# Redesigning a minibinder for an MD-2-related lipid-recognition protein

The target is an MD-2-related lipid-recognition domain-containing protein from Annelida.

Target sequence: VKRVVIPGCETTDICILTRGHNASFEIDFIPSETVSSATAVVHGIIDHIPVPFGIDNPNACVKSGLTCPLEAGKFYTYTTTLFIKEQYPALRLIVKWELQDSAKKDILCILLGAEIR

Starting binder: DELEEFVISELAGEGFPVEFKIEGKTATLTVLNDVDDYFTVQYLVIRKALKELRKRGVTEIIVRDKNGNEVDRIDLSRQ

Co-folded model of the target and the binder:
Amino acid sequence: VKRVVIPGCETTDICILTRGHNASFEIDFIPSETVSSATAVVHGIIDHIPVPFGIDNPNACVKSGLTCPLEAGKFYTYTTTLFIKEQYPALRLIVKWELQDSAKKDILCILLGAEIR
Amino acid sequence: DELEEFVISELAGEGFPVEFKIEGKTATLTVLNDVDDYFTVQYLVIRKALKELRKRGVTEIIVRDKNGNEVDRIDLSRQ
């Protein structure tokens, strides 16, 4: 992972996620291997327990700024939008965002401190 | 079972009618209403029952929709 960009969160340790609003993520990376498929897998870590967090588009090869296959050694930007649902609890958590290949091996993994408000 | 009844009662009070059964190392949470995702109900189980579930030796929670299909799993064995 070369860079993670979240508008409004670029310089803070804790990113504020506001219920009823979208949060946008940009992740710049260079894959070490050819990537034929990429699946986004997201967890909210609460009390050290990774709790599955559903996202609208887990297929990172479509509508995410990527077109598979990805070439090893080339620069890519993965983009995604997460809608923060009103029914989510107000809490602090660690967001674990992975892109996984077809063998469920991590293409990238980021950990982001966040607070749902 | 007191822990099963506690979880059922607490989640119903939060607006989530559920079935909850503990069998060995596995607890099964069945969410009986329609929800568009399962994060909040899973969070509530963790907040309300993680310590007691671990005392029982439970290492995972299987989350099912109202039709009985597995939708998520929570691994409780992490530290």
């Amino acid at each position: 992972v070369k860079r993670v960009v979240i508008p409004g969160c670029e310089t803070t340790d804790i990113c504020i996620l506001t219920r009823g609003h979208n949060a946008s993520f940009e992740i710049d990376f260079i894959p070490s291997e050819t990537v034929s498929s990429a699946t986004a897998v997201v967890h909210g870590i609460i009390d050290h327990i990774p709790v599955p967090f559903g996202i609208d588009n887990p297929n990172a090869c479509v509508k995410s700024g990527l077109t598979c296959p990805l070439e090893a050694g080339k620069f890519y930007t993965y983009t995604t939008t997460l809608f923060i649902k009103e029914q989510y609890p107000a809490l602090r958590l660690i967001v674990k965002w992975e892109l996984q290949d077809s063998a469920k091996k991590d293409i990238l993994c980021i950990l982001l401190g966040a607070e749902i408000r | 079972d007191e822990l099963e009844e506690f979880v059922i009662s607490e989640l119903a009070g939060e607006g989530f009618p559920v079935e909850f059964k503990i069998e060995g190392k596995t607890a099964t949470l069945t969410v009986l209403n329609d929800v568009d995702d399962y994060f909040t109900v899973q969070y509530l189980v963790i907040r309300k029952a993680l310590k007691e579930l671990r005392k029982r030796g439970v290492t995972e929670i299987i989350v099912r929709d109202k039709n009985g299909n597995e939708v998520d799993r929570i691994d409780l064995s992490r530290q």

All structures and binding outcomes here come from computation, and none has been measured.

## Design 1: D37N, Q42I, L76I

The binder's loop residue Asp37 forms a salt bridge with target Lys85 and a hydrogen bond with target Tyr88. Its Gln42, on helix 2, touches target Val51, and its loop residue Leu76 meets target Ile49. What do D37N, Q42I and L76I do?

The modelled interface improves, making this the parent, the design on which further mutations are made. Asn37 still touches target Tyr88 but now hydrogen-bonds to the backbone of target Gly54. Both isoleucines keep their predecessors' partners. Ile42 plausibly suits a valine neighbour better than polar glutamine does, though no mutation is tested alone.

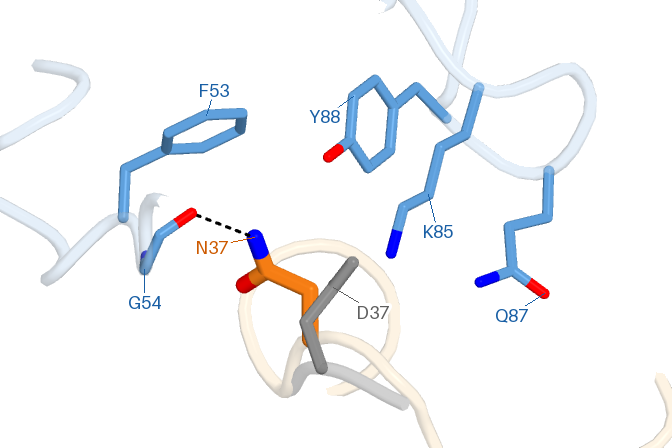
D37N, with the old side chain gray, the new one orange, and target residues including Gly54, Lys85 and Tyr88 blue. Here and below, any dashes link polar atoms that lie close in one sampled model; the text counts only contacts that most of the models share.

## Design 2: D36E, F39M, R54K, I74V

On helix 2, binder Phe39 nestles among target Gly44, Ile46, Val51, Phe53, Pro89 and Leu93. Binder Asp36 touches target Lys85, Arg54 grazes target Ile49, and Ile74 meets target Pro52. How does the parent take D36E, F39M, R54K and I74V?

Predicted affinity falls sharply, and the parent stays. Met39 reaches only Phe53 of that target pocket, suggesting that a flexible chain cannot fill it as a ring does.

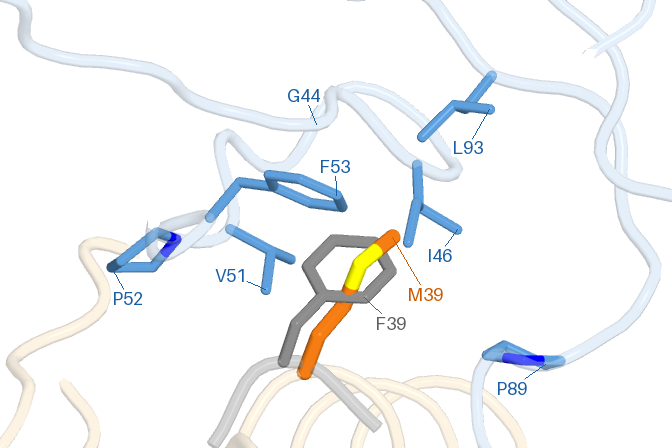
F39M among target Ile46, Val51, Phe53 and Pro89.

## Design 3: F39Q, I46V, R54L

Further along the helix from the pocket-filling Phe39, binder Ile46 rests on target Ile49, which binder Arg54 skims. What follows from F39Q, I46V and R54L?

Computed binding goes far down. No reliable bound arrangement emerges, so new contacts cannot be read, but a polar amide is probably a poor match for an oily pocket.

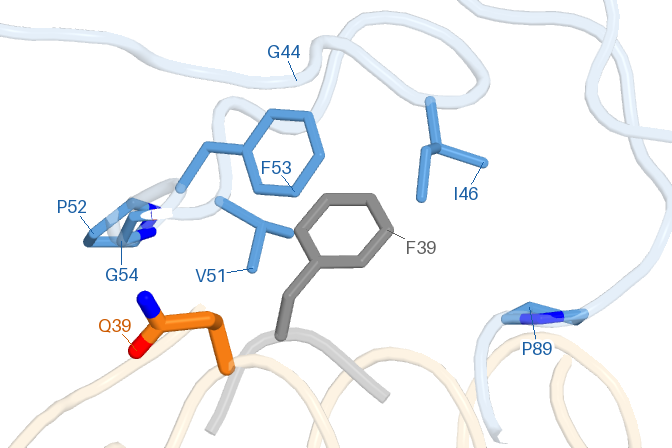
F39Q with target Ile46, Val51, Phe53 and Pro89.

## Design 4: F39Y, I42K, L50M

Binder Phe39 sits in the pocket, Ile42 against target Val51, and Leu50 against target Ile49. How do F39Y, I42K and L50M play out?

The modelled interface deteriorates severely, leaving the binder's placement uncertain. Tyrosine's hydroxyl may crowd the pocket, and lysine's charge may be costly beside a valine.

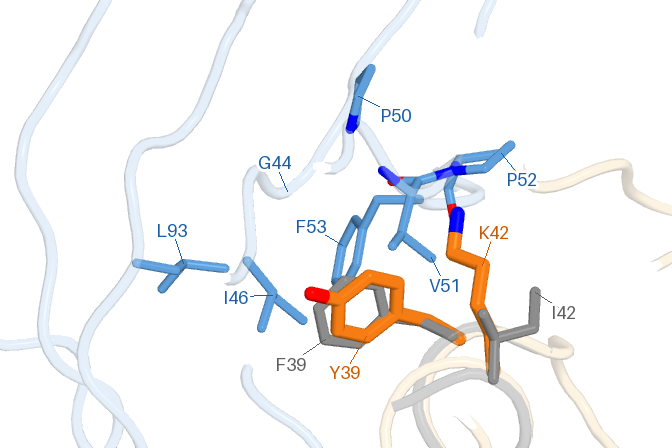
F39Y and I42K laid onto the parent's pose, near target Ile46, Val51 and Phe53.

## Design 5: D36S, L50A, D75G

Binder Asp36 leans on target Lys85, while Leu50 covers target Ile49 and Asp75, on strand 4, brushes it. What happens when D36S, L50A and D75G shrink all three?

Predicted affinity falls a long way. Ser36 hardly reaches target Lys85, and Ala50 loses steady contact. Lost hydrophobic cover is a likely cost, and glycine may also loosen the strand.

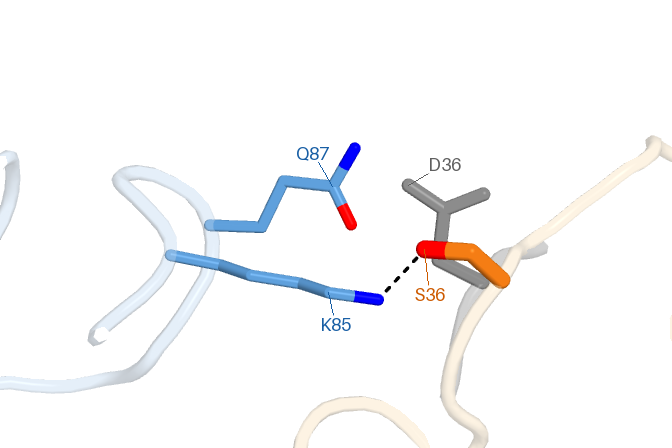
D36S beside target Lys85 and Gln87.

## Design 6: N37D, R73K, D75K

Binder Asn37 contacts target Gly54 and Tyr88, Arg73 has no regular partner, and Asp75 only skims target Ile49. Where do N37D, R73K and D75K lead?

Computed binding is essentially unchanged, so the parent is kept. Asp37 regains its salt bridge to target Lys85 and hydrogen bond to target Tyr88. The two polar arrangements seem comparable, which hints that the first design's gain lies with its isoleucines.

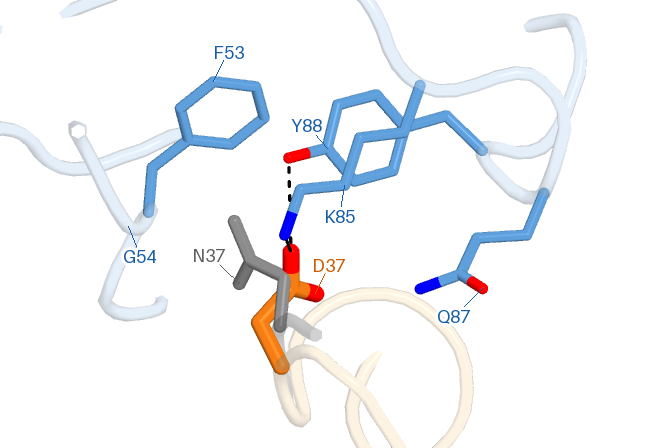
N37D with target Gly54, Lys85 and Tyr88.

## Design 7: D36F, N37Y, F39I

The binder's Asp36 and Asn37 touch target Lys85 and Tyr88 respectively, just before its Phe39 enters the pocket. What if D36F, N37Y and F39I move the aromatic bulk into the loop?

Computed binding goes down steeply, with no dependable pose. Branched isoleucine probably fits the pocket poorly, and the new rings may crowd the loop.

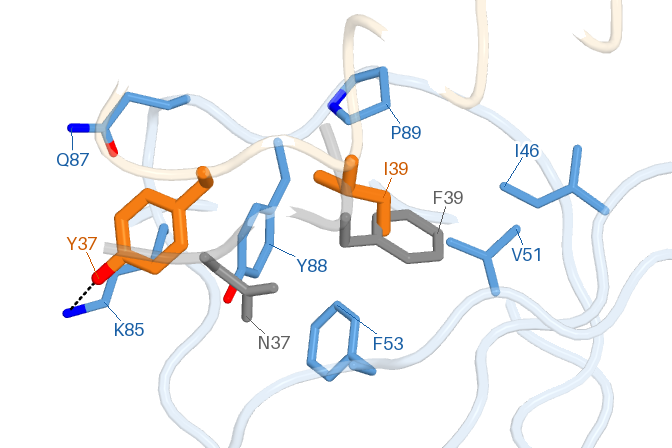
F39I and N37Y near target Phe53, Lys85 and Tyr88.

## Design 8: N37D, Y38W, T40Q

Binder Thr40 hydrogen-bonds to the backbone of target Gln87 and lies against target Pro89. Binder Asn37 bonds to target Gly54, while Tyr38 lacks a steady partner. What is the effect of N37D, Y38W and T40Q?

The modelled interface deteriorates greatly, despite Asp37's restored salt bridge. Gln40 touches target Gln87 and Tyr88 but loses the backbone bond. Since N37D is tolerated in design 6, suspicion falls on the longer glutamine or the bulky tryptophan.

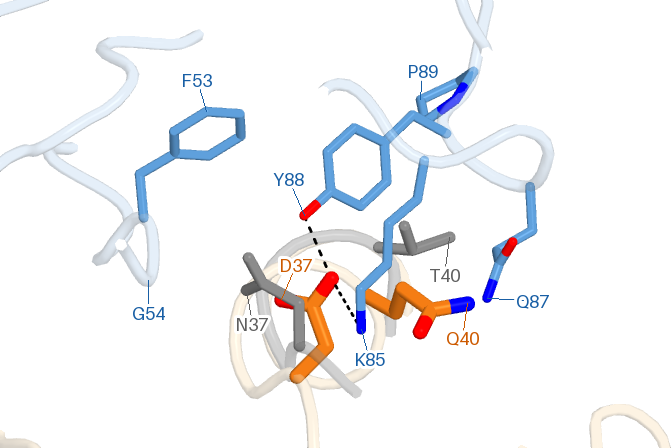
N37D and T40Q with target Lys85, Gln87, Tyr88 and Pro89.

## Design 9: D36E, F39H, T40V, D72N

Binder Phe39 fills the pocket, while Asp36, Thr40 and Asp72 meet target Lys85, Gln87 and Pro52 respectively. How do D36E, F39H, T40V and D72N fare?

Predicted affinity falls heavily. Glu36 forms a salt bridge with target Lys85 and His39 hydrogen-bonds to target Tyr88, but most pocket contacts vanish, and Val40 lacks threonine's bonding hydroxyl. New polar links apparently cannot repay those losses.

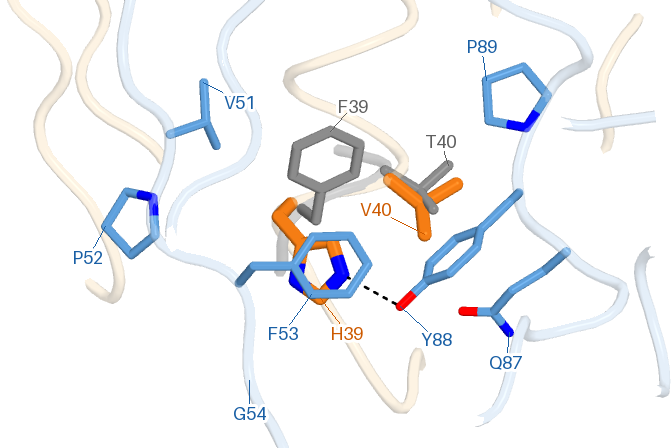
F39H and T40V beside target Phe53, Gln87 and Tyr88.

## Design 10: R54H, R64K, I74V, R78P

Binder Ile74 rests on target Pro52 and Arg54 grazes target Ile49, whereas binder Arg64 and Arg78 make no lasting contact. What comes of R54H, R64K, I74V and R78P?

Predicted affinity holds about level, and the parent remains. Val74 merely brushes target Ile49, Pro50 and Pro52, and the other new residues have no steady partners. These peripheral positions appear forgiving.

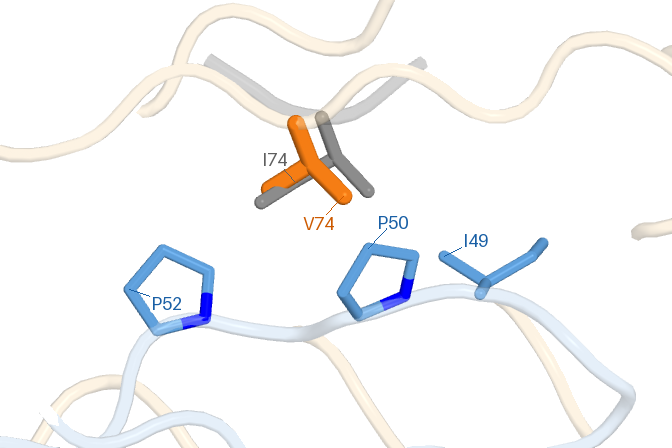
I74V near target Ile49, Pro50 and Pro52.

## Design 11: R54I, D72E, D75P

On strand 4, binder Asp72 touches target Pro52, while the binder's Arg54 and Asp75 scarcely reach target Ile49. Do R54I, D72E and D75P make a difference?

Computed binding goes down. Glu72 keeps its partner, but binder Leu50 comes away from target Ile49. Proline lacks a backbone amide hydrogen and may distort the strand, disturbing nearby packing.

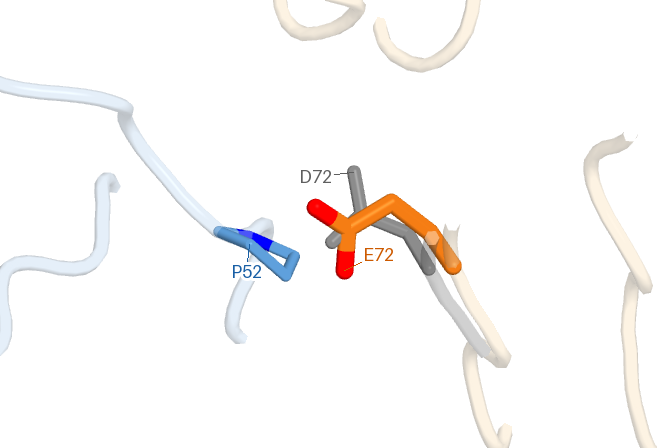
D72E beside target Pro52.

## Design 12: T40N, Y43L, D72I, I74E

Binder Tyr43, on helix 2, spans target Ile46, Pro89 and Leu91. Binder Thr40 bonds to target Gln87, and Asp72 and Ile74 touch target Pro52. How does the complex respond to T40N, Y43L, D72I and I74E?

The modelled interface deteriorates drastically, and no trustworthy placement is found. Losing tyrosine's broad ring or threonine's geometry could be responsible, as could the new charge at binder position 74.

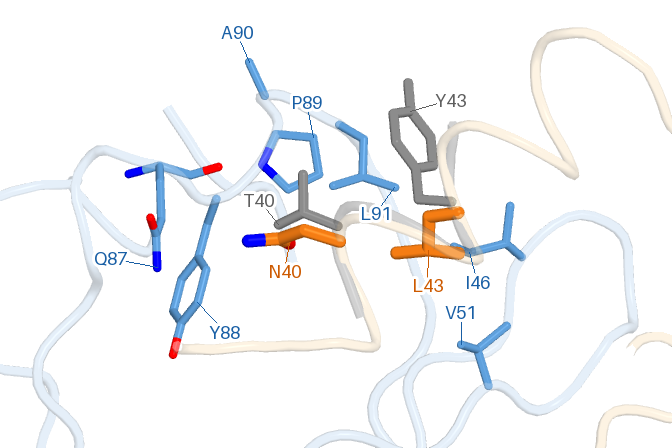
Y43L and T40N laid onto the parent's pose, with target Ile46, Gln87, Pro89 and Leu91.

## Design 13: F39L, D72T, I76V

Binder Phe39 occupies the pocket, Asp72 meets target Pro52, and Ile76 meets target Ile49. What do F39L, D72T and I76V bring?

Predicted affinity falls steeply. Val76 keeps its contact, but Leu39 touches only target Tyr88 and Pro89, and Thr72 nearly loses target Pro52. Hydrophobicity alone seems insufficient at binder position 39, where shape probably matters too.

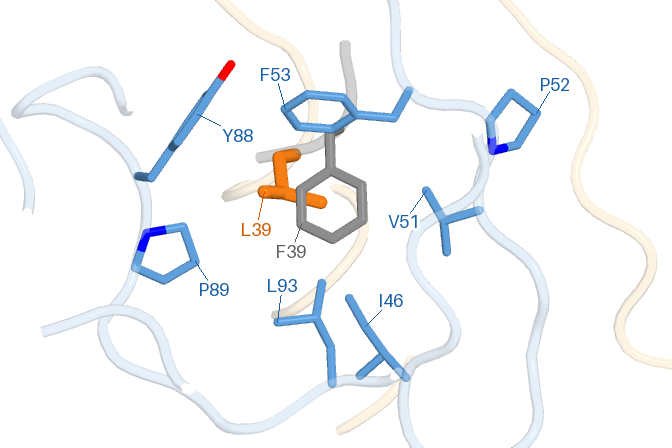
F39L among target Val51, Phe53, Tyr88 and Pro89.

## Design 14: L11Q, I46V, I76L

The binder's Ile46 and Ile76 both press on target Ile49, while its Leu11, on helix 1, has no steady target contact. What results from L11Q, I46V and I76L?

The modelled interface deteriorates. Binder Val46 only grazes the target's own Ile46, and Leu76 just skims target Ile49. Looser packing is a likely cause, though Gln11 might also unsettle the binder's fold.

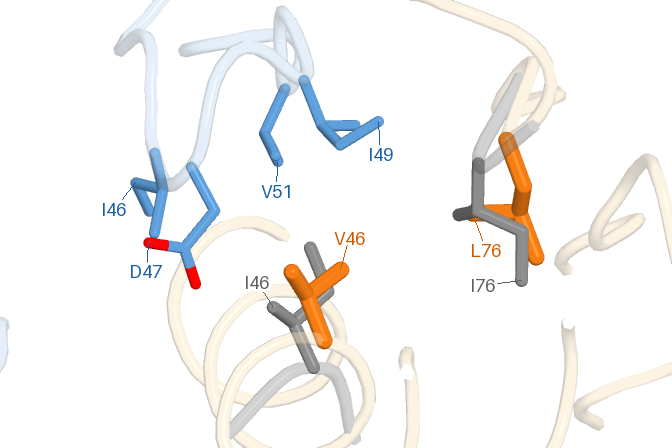
I46V and I76L near target Ile46 and Ile49.

## Design 15: F39Q, L50F, D75F

Binder Phe39 lies in the pocket, with Leu50 against target Ile49 and Asp75 at that residue's edge. What happens with F39Q, L50F and D75F?

Computed binding goes down by a wide margin, and the binder docks differently. Gln39 hydrogen-bonds to target Lys96, Phe50 meets target Ile94 and Leu111, and Phe75 pairs its backbone with target Cys109 and Leu111. With its pocket ring gone, the binder may be settling for a poorer site.

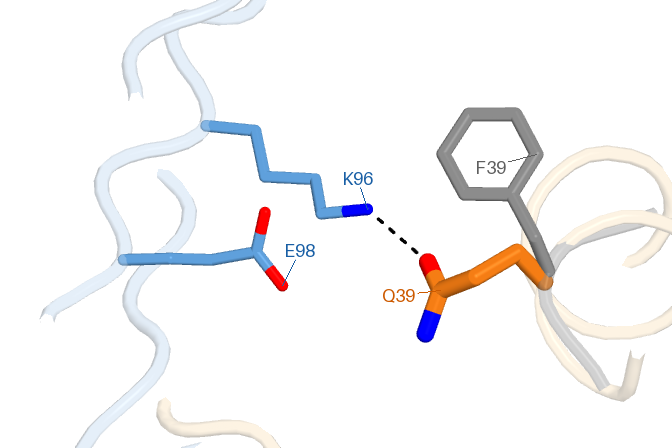
F39Q with target Lys96 and Glu98, the parent laid onto the new pose.

## Design 16: R54N, D72S, D75H

Binder Asp72 lies against target Pro52, and binder Arg54 and Asp75 lightly touch target Ile49. How do R54N, D72S and D75H compare with the parent?

Predicted affinity falls. Ser72 hardly reaches target Pro52, Asn54 has no steady partner, and His75 remains marginal. Serine may be too short, although these small contact changes are thin evidence.

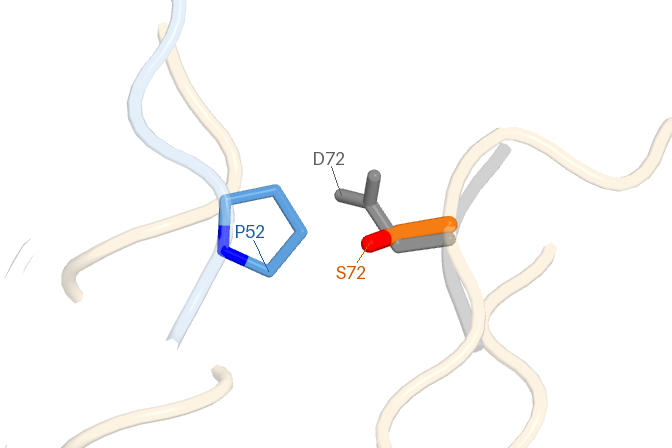
D72S next to target Pro52.

## Design 17: P17N, D72E, R73Y, I74V

Binder Asp72 and Ile74 both contact target Pro52, while binder Pro17, in a loop, and Arg73 have no regular partners. Where do P17N, D72E, R73Y and I74V take the design?

Computed binding goes up, and this becomes the parent. Glu72 stays against target Pro52, which Tyr73 and Val74 brush. D72E and I74V each appear earlier in designs without a gain, so the benefit may come from Tyr73, Asn17 or the combination.

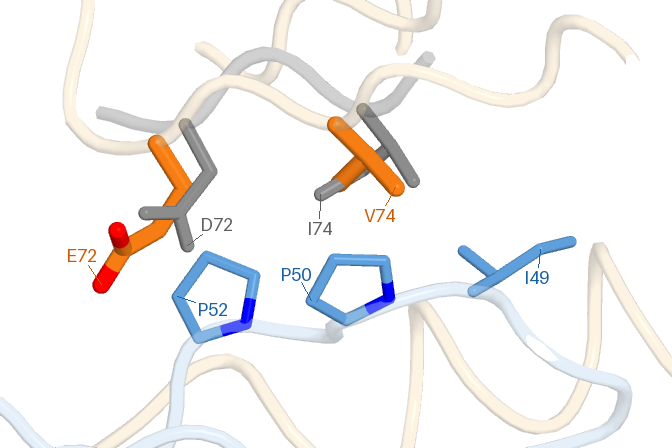
I74V and D72E with target Ile49, Pro50 and Pro52.

## Design 18: F16Y, E23S, S77R

The binder's loop residues Phe16 and Ser77, like Glu23 on strand 1, make no sustained target contact. What do F16Y, E23S and S77R do to the new parent?

Predicted affinity rises, and all three mutations are kept. None of the new residues steadily touches the target, and binder Asp36 even loses its packing and salt bridge with target Lys85. The contacts do not explain this gain.

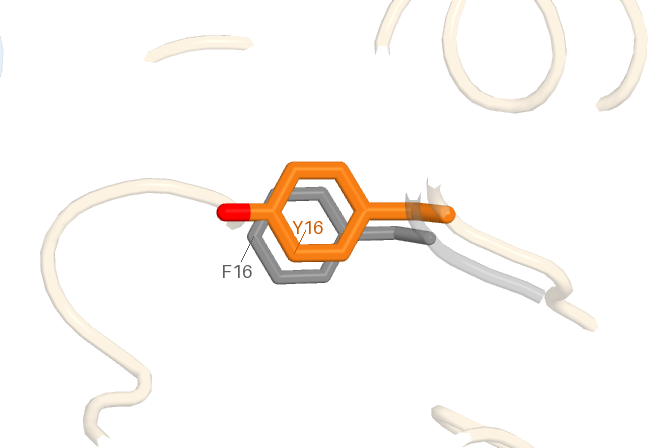
F16Y, with no target residue near enough to draw.

## What the predictions favor

Design 18 is the best overall, with computed binding far above that of the starting binder. It carries F16Y, P17N, E23S, D37N, Q42I, D72E, R73Y, I74V, L76I and S77R.

Final binder: DELEEFVISELAGEGYNVEFKISGKTATLTVLNDVDNYFTVIYLVIRKALKELRKRGVTEIIVRDKNGNEVEYVDIRRQ

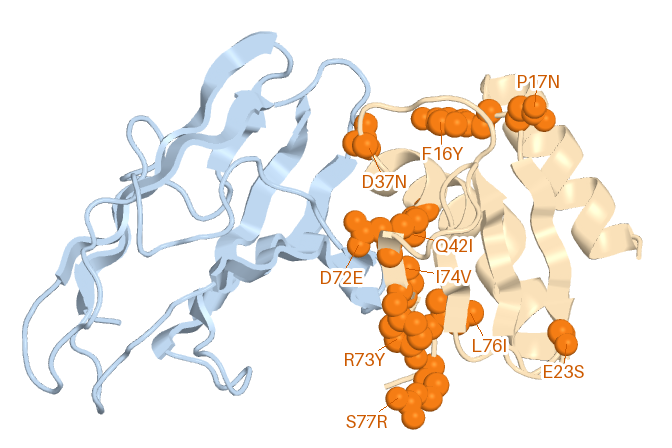
The final complex, with the target pale blue, the binder pale orange, and side chains that differ from the start as orange spheres.

The predictions favor a hydrophobic helix face built around binder Phe39, which fits among target Ile46, Val51, Phe53, Pro89 and Leu93. Every design replacing it fares far worse, though always with other mutations present. Beside it, the favored binder has a broad aromatic ring at 43, over target Pro89 and Leu91, and threonine at 40, bonded to the backbone of target Gln87.

Sizeable aliphatic side chains complete the patch: binder Ile42 against target Val51, and binder Ile46, Leu50 and Ile76 around target Ile49. The rim allows more choice, with asparagine or aspartate at binder position 37, aspartate or glutamate at 72, and isoleucine or valine at 74.

The predictions argue against trading pocket packing for polar bonds, shortening binder residues 46 and 50, and putting glycine or proline into strand 4.